Client: What is the target?

Consultant: It is the phosphohistidine phosphatase SixA from Acidimicrobiia, and the binder is a nanobody.

Client: Here are the sequences.

Target: MRDMAVHLIRHADAGRRGSWRGPDGERPLVDAGLAQAQALAVEPALARVRRILSSPLVRCVQTVQPLADTLGIVVEPNPALAEGADIEQSWALLESLAGEEEAVLCSHGDVIPPLLERLAHRGIPVAGPDGNVAKGSVWTVEAAPDGRLTTARLGFAP

Starting nanobody: QVQLQESGGGLVQPGGSLRLSCAASGRTDGIIVLSWFRQAPGKEREFVAVASWSGTRTFYADSVQGRFTVSRDDAKNTVYLQMNSLKPEDTAVYYCAILRRVSASDTDLYWGQGTQVTVSA

The predicted pose of the binder on its target:
């Protein structure tokens, strides 16, 4: 039996909010962000992912869509990953996937860092740059088959 | 710090083939992927293909899947785009781009100058 991973991904570069004139939830990735999404699609560490869940906001879906296409799976929107989501719901989602299937959770700068902080507070080792969750970065959270969260680390930063 | 030079564009008939080259020079440490994009007149730049820098994984836009292939010559720091079964809608300026990690929190996207591909009946 092997540990199963849940990969926490902060959406890729979508530029400045002030540069977009439409609803914020429709603000797309910029060219650099699209390149980051493409890098995720060809990242070997993500090749065994079986589920991709994402904030319903366009920039998050776009971050993981190329990966989903490569793997032949769909992106599952989930409001627990939306910007401004109740962190308890985001945490419950992470726990529900732990030990089940290798999965991706794509979300925002107000969700991914608090999840990592909670892991650290619970004594789970979190290895990576202190206080820095870059756009497009992949934080790999491992769980034992019984669902117990064991480690977290920065796995890839496009 | 990274310079990219495309070559291999030109005029070709429908059904023909071209091979584009992208040579990278300068700071080539930290490269994550090399991508090909294209831009037709009056259109937005669109994704064509990407390869991991190791060359072991690739991904293609639906419009080119099965017709275009990316390959890499590590000895020359050069990536190729083999374009087969070309169609008039493939007419565009083709750009290579490299995504490179420049610090723990930053990546930069570097563009080549572009090479014109024209597919005319």

Where is the site?

Consultant: It covers the target's helical stretch from Asp31 to Val42, nearby Pro44, Pro66 and Thr70, the loop around Asn132, and the chain's end, Phe156 to Pro158. Numbering is sequential along each chain, with no antibody scheme. All structures and binding outcomes here are computed, not measured.

Client: The first step is S35M, in CDR1. What happens?

Consultant: Ser35 hydrogen-bonds to the target's Gln38. The swap is predicted to boost binding. Methionine gives up that bond but lies against Gln38 and Ala35 of the target, so nonpolar contact is probably worth more here. This becomes the parent sequence, on which the next swap is made.

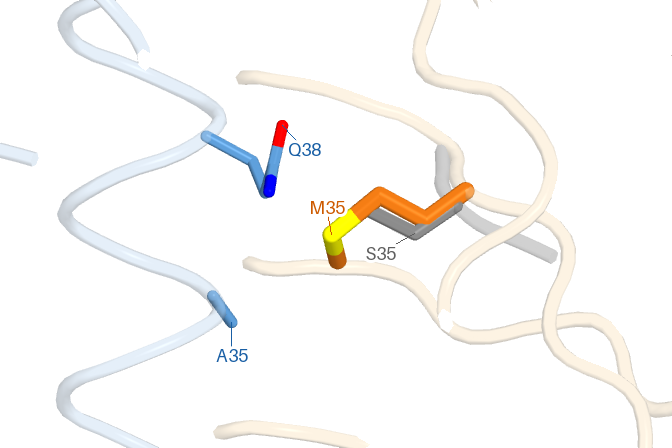
S35M beside target Ala35 and Gln38, with the old side chain gray, the new one orange and target residues blue. Throughout, dashed lines are the polar contacts of just the one model drawn; the text follows the consensus of the predictions, so the two can differ.

Client: What about V33H?

Consultant: Val33, also in CDR1, rests on the target's Ala39. The modelled interaction gets much weaker, and the parent sequence stays. No reliable binding arrangement emerges, so I can only suspect that the polar ring is too bulky.

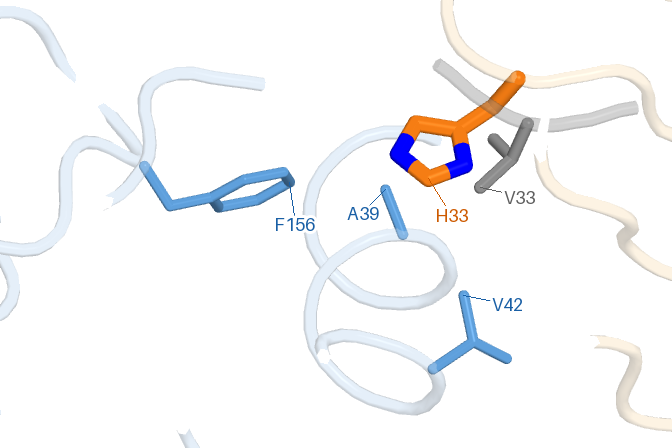
V33H with target Ala39, Val42 and Phe156.

Client: And R57Q, in CDR2?

Consultant: Arg57 touches the target's Val42 and Pro44 and hydrogen-bonds to the Val42 backbone. Glutamine is predicted to diminish binding and is dropped. It keeps both neighbors but loses the bond, perhaps for lack of reach.

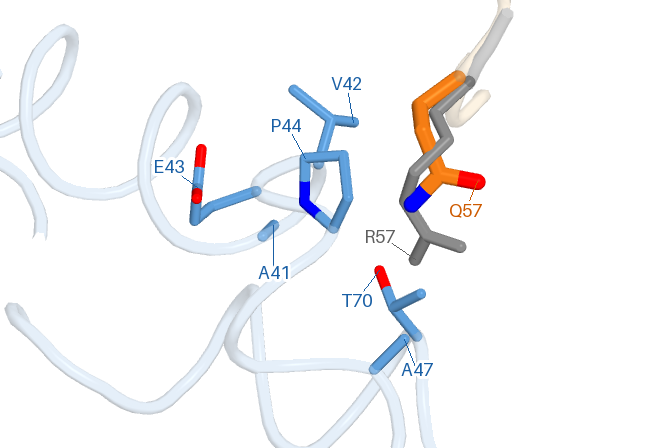
R57Q near target Val42 and Pro44.

Client: How does S52Y fare?

Consultant: Ser52, in CDR2, only grazes the target's Val42. With tyrosine, the modelled interaction is far weaker, so serine stays. The complex has no dependable predicted structure; there may be no room for a large ring.

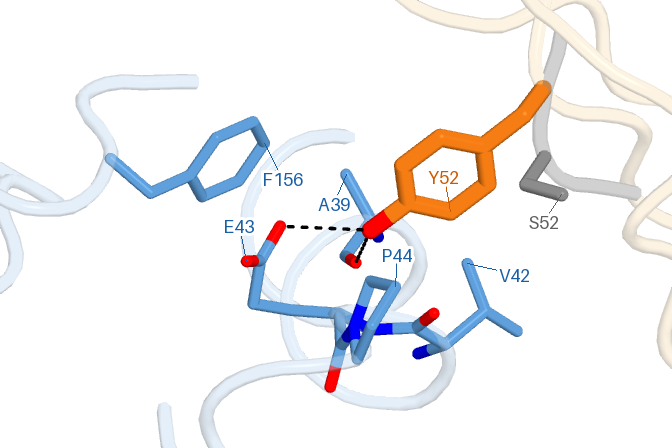
S52Y with target Ala39, Val42, Pro44 and Phe156.

Client: What does L109F do?

Consultant: Leu109, in CDR3, covers the target's Asp31, Ala32 and Ala35. This swap is predicted to diminish binding and is not kept. Phenylalanine touches the same residues, so the contacts don't explain the loss.

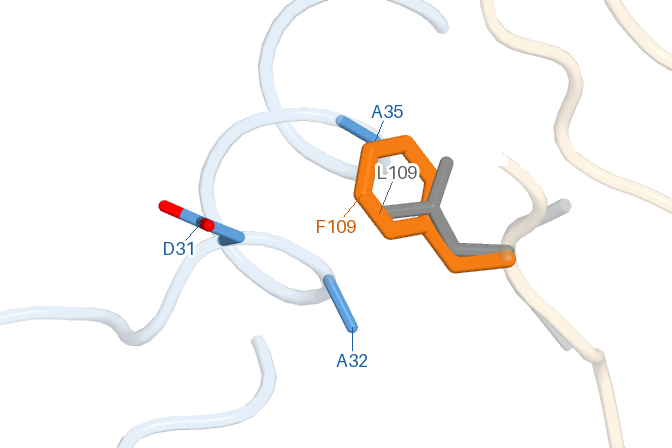
L109F against target Asp31, Ala32 and Ala35.

Client: Next is V50S.

Consultant: Val50, in CDR2, sits against the target's Gln38 and Val42. The modelled interaction gets much weaker, and valine remains. Serine hydrogen-bonds to Gln38 but leaves Val42, while binder Arg57 loses its backbone bond and its contact with target Pro44. The new bond apparently cannot replace the hydrophobic fit.

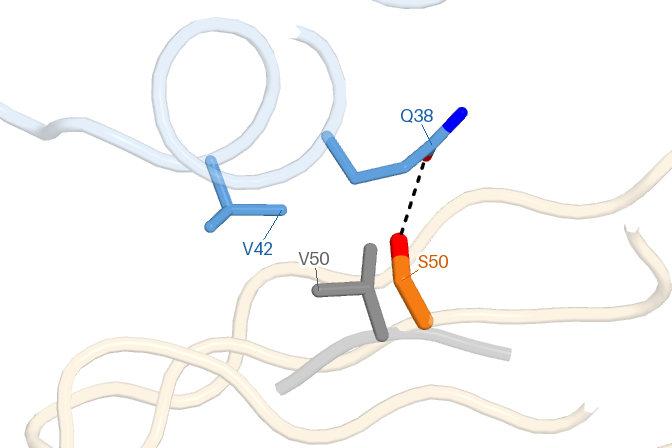
V50S beside target Gln38 and Val42.

Client: What about S105D, in CDR3?

Consultant: Ser105 just brushes the target's Asn132 and Ala134. Predicted binding is about unchanged, so the parent sequence stands. Aspartate hydrogen-bonds to Asn132, but that may only repay the cost of shedding water.

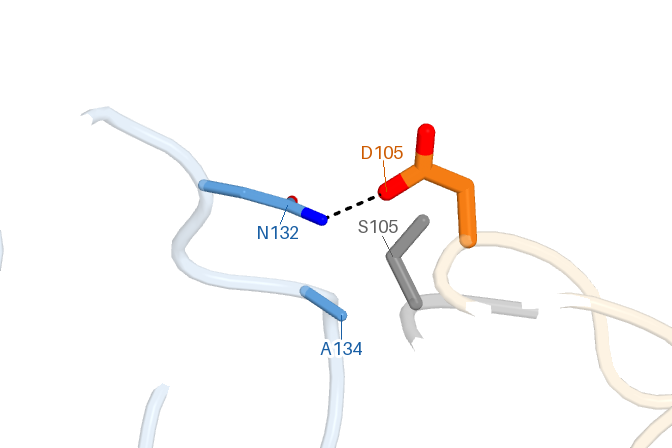
S105D near target Asn132 and Ala134.

Client: And S105L?

Consultant: From the same lightly touching serine, leucine is predicted to boost binding, and it joins the parent sequence. It settles against the target's Pro129 and Asn132, probably burying more of that loop.

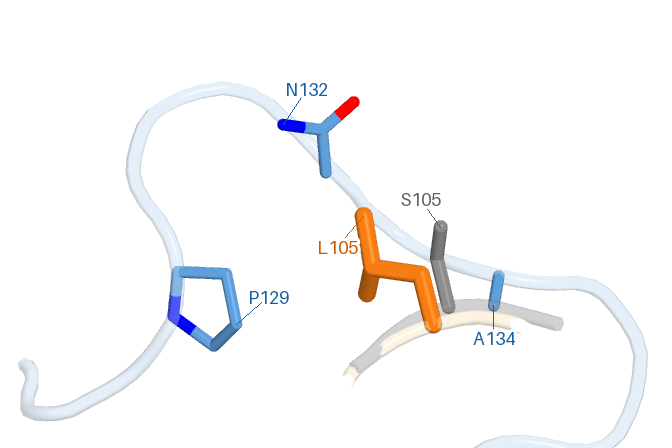
S105L with target Pro129, Asn132 and Ala134.

Client: What happens with R57K?

Consultant: Arg57 still has its bond to the target's Val42 backbone and its contacts with Val42 and Pro44. The modelled interaction gets weaker, so arginine stays. Like glutamine, lysine keeps the contacts and loses the bond. Positive charge alone seems insufficient; arginine's long reach and guanidinium group probably matter.

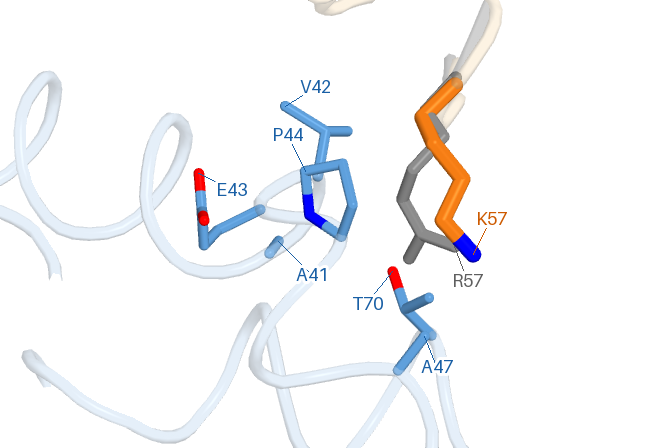
R57K near target Val42 and Pro44.

Client: How about F59K, in CDR2?

Consultant: Phe59 lies against the target's Asp69 and Thr70. Lysine is predicted to boost binding and is carried forward. It hydrogen-bonds to target Gln38 and touches Ala41 and Pro66, although binder Leu105 leaves target Pro129. A flexible chain with a polar tip seems suited to this mixed surface.

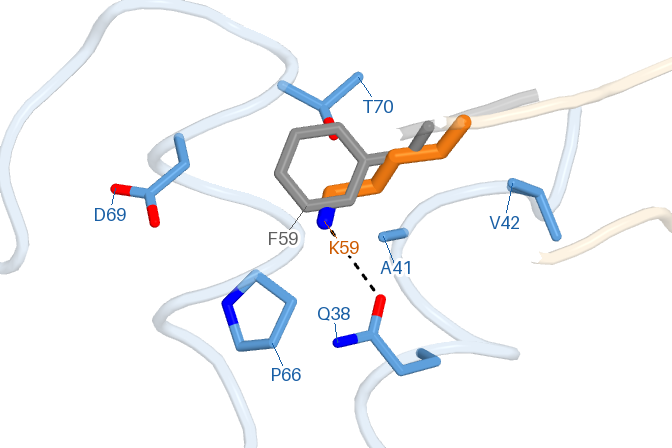
F59K among target Gln38, Ala41, Pro66, Asp69 and Thr70.

Client: The next step is T107L, in CDR3.

Consultant: Thr107 touches the target's Pro158 and hydrogen-bonds to its backbone. The modelled interaction becomes far weaker, and the swap is discarded. Leucine finds no stable contact, the nanobody shifts, and its Ile32 and Lys59 lose contacts too. Threonine's small size and hydroxyl may help hold the target's chain end in place.

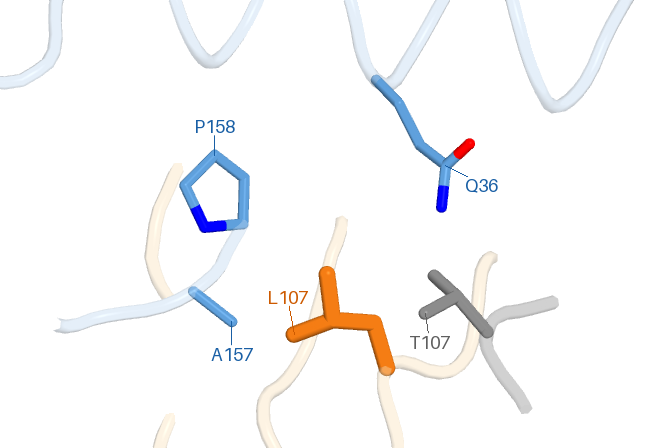
T107L with target Gln36, Ala157 and Pro158.

Client: What about L99R?

Consultant: Leu99, in CDR3, nestles among the target's Ala35, Gln36 and Pro158. Arginine is predicted to diminish binding sharply, so leucine stays. No trustworthy arrangement results, plausibly because a long, charged side chain fits poorly in this largely nonpolar spot.

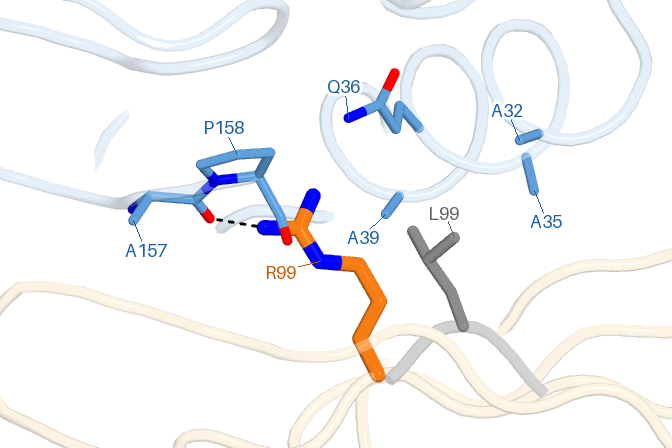
L99R with target Ala35, Gln36 and Pro158.

Client: And L99Y?

Consultant: It replaces the same leucine, between the target's helix and Pro158. The modelled interaction again gets much weaker, and the parent sequence holds. Tyrosine touches target Gln36 and Ala39 but misses Ala35 and Pro158, and contacts rearrange elsewhere. Both replacements are larger and more polar than leucine, which suggests a snug hydrophobic space.

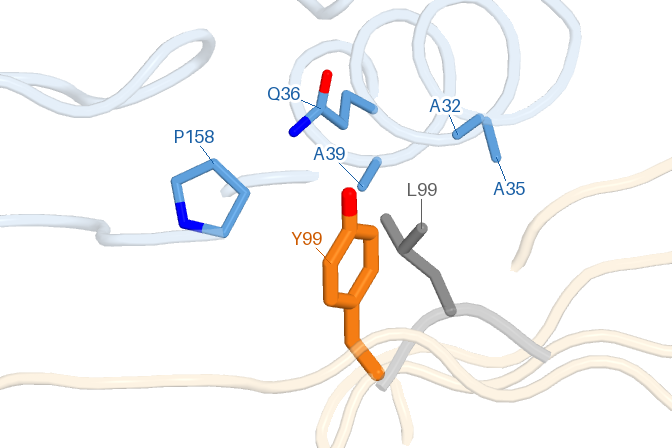
L99Y with target Ala35, Gln36, Ala39 and Pro158.

Client: What does V33R do?

Consultant: Val33 has its contact with the target's Ala39. The swap is predicted to diminish binding greatly and is left behind. Arginine forms a salt bridge with target Glu43, bonds to the Ala39 backbone and reaches Val42 and Phe156. However, binder Leu99 loses target Ala35 and Gln36, and binder Ile32 loses Pro158. As with histidine, bulk may be the problem, with the new contacts coming at the neighbors' expense.

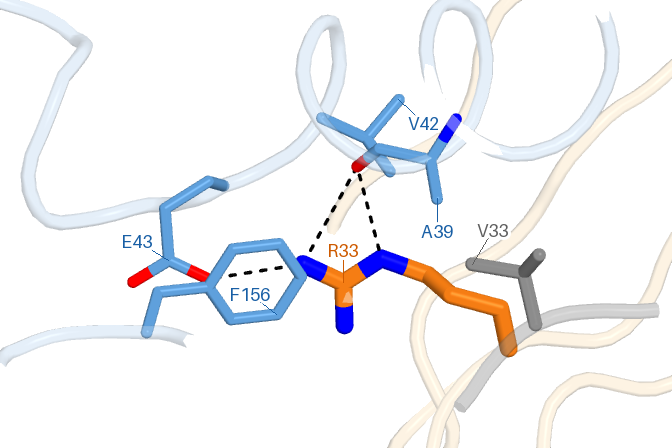
V33R with target Ala39, Val42, Glu43 and Phe156.

Client: How does T107F fare?

Consultant: Thr107 holds the target's Pro158 through contact and a backbone bond. With phenylalanine the modelled interaction is much weaker, so threonine remains. The ring only skims target Gln36 and Lys135, and binder Ile32 and Leu99 both lose Pro158. Like leucine, it is bigger and lacks a hydroxyl; either could be responsible.

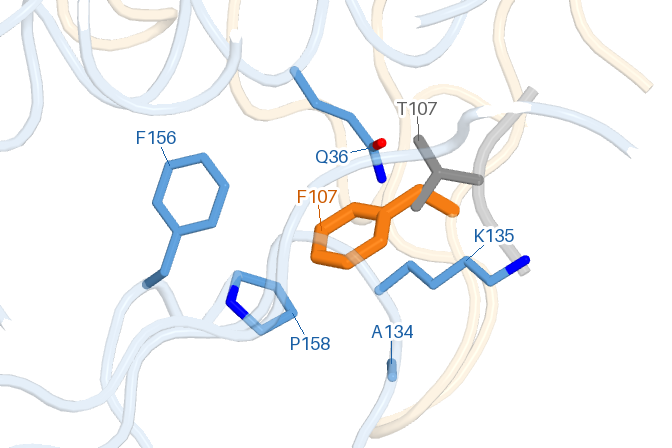
T107F with target Gln36, Lys135 and Pro158.

Client: What about K59T?

Consultant: Lys59 bonds to the target's Gln38 and touches Ala41 and Pro66. The modelled interaction stays about level, and lysine is retained. Threonine makes only faint contact with target Ala41, Val42 and Thr70. Lysine's bond therefore looks dispensable, and the earlier gain may owe more to removing phenylalanine.

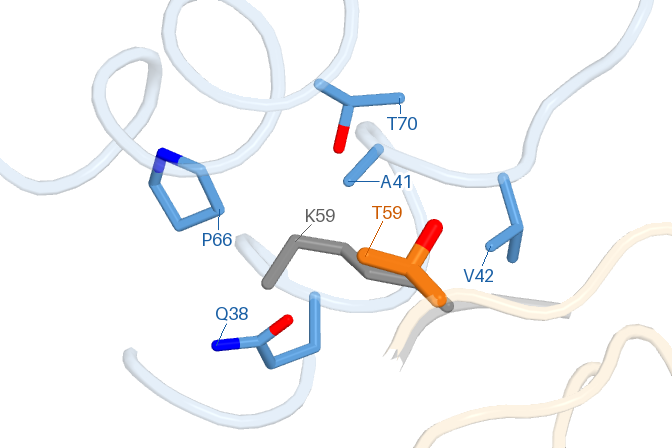
K59T with target Gln38, Ala41, Val42, Pro66 and Thr70.

Client: And S52N?

Consultant: Ser52 is only just in contact with the target's Val42. Asparagine is predicted to boost binding and enters the parent sequence. It rests on Val42 and hydrogen-bonds to its backbone. A modest polar extension seems to fit where tyrosine's ring does not.

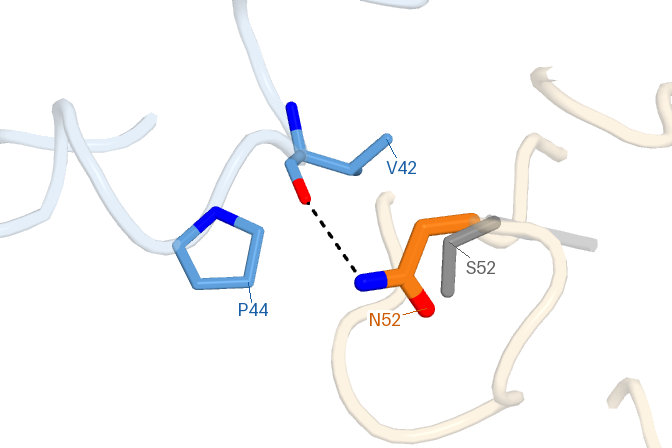
S52N beside target Val42 and Pro44.

Client: What happens with L105Q?

Consultant: Leu105 now touches the target's Asn132 and Ala134. Predicted binding hardly changes, so leucine stays. Glutamine both lies against Asn132 and hydrogen-bonds to it. Since aspartate's bond gives no gain over serine, covering the loop probably counts for more than either bonding or being hydrophobic.

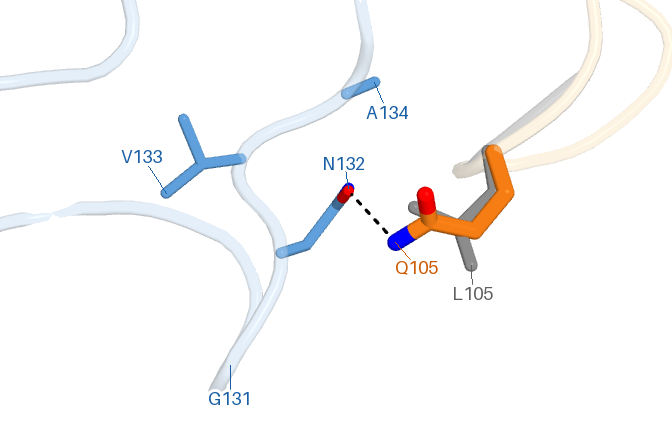
L105Q near target Asn132 and Ala134.

Client: Which design comes out best overall?

Consultant: The one carrying S35M+S52N+F59K+S105L. Its modelled interaction is far stronger than the starting nanobody's, and its interface is predicted with confidence.

Final nanobody: QVQLQESGGGLVQPGGSLRLSCAASGRTDGIIVLMWFRQAPGKEREFVAVANWSGTRTKYADSVQGRFTVSRDDAKNTVYLQMNSLKPEDTAVYYCAILRRVSALDTDLYWGQGTQVTVSA

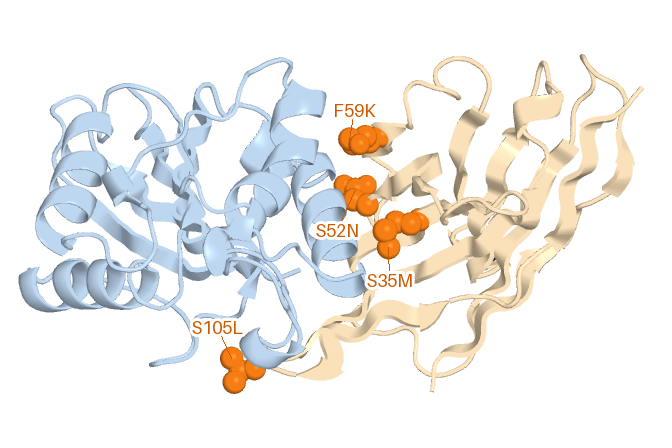
The final complex, with the target pale blue, the binder pale orange and side chains that differ from the start as orange spheres.

Client: So what does this target want from a binder?

Consultant: The predictions favor aliphatic side chains along the target's helix: binder Val33 on Ala39, Met35 on Ala35, Val50 on Gln38 and Val42, Leu99 between the helix and Pro158, and Leu109 over Asp31, Ala32 and Ala35.

Around the target's Val42, they favor binder Asn52, which bonds to the backbone, and Arg57, although arginine's own bond is absent from the final model. At the target's chain end, they favor small, polar Thr107. Binder Ile32 and Arg101 also hold that end, and Phe47 meets target Gln38, but none of these is varied.

Binder positions 59 and 105 are more forgiving: lysine or threonine serves at 59, and leucine or glutamine at 105. The predictions argue against rings or arginine at 33 and 99, aromatics at 52, 59 and 109, large hydrophobic groups at 107, serine at 50, and lysine or glutamine at 57. They give little reward for a new hydrogen bond or salt bridge that disturbs the surrounding fit.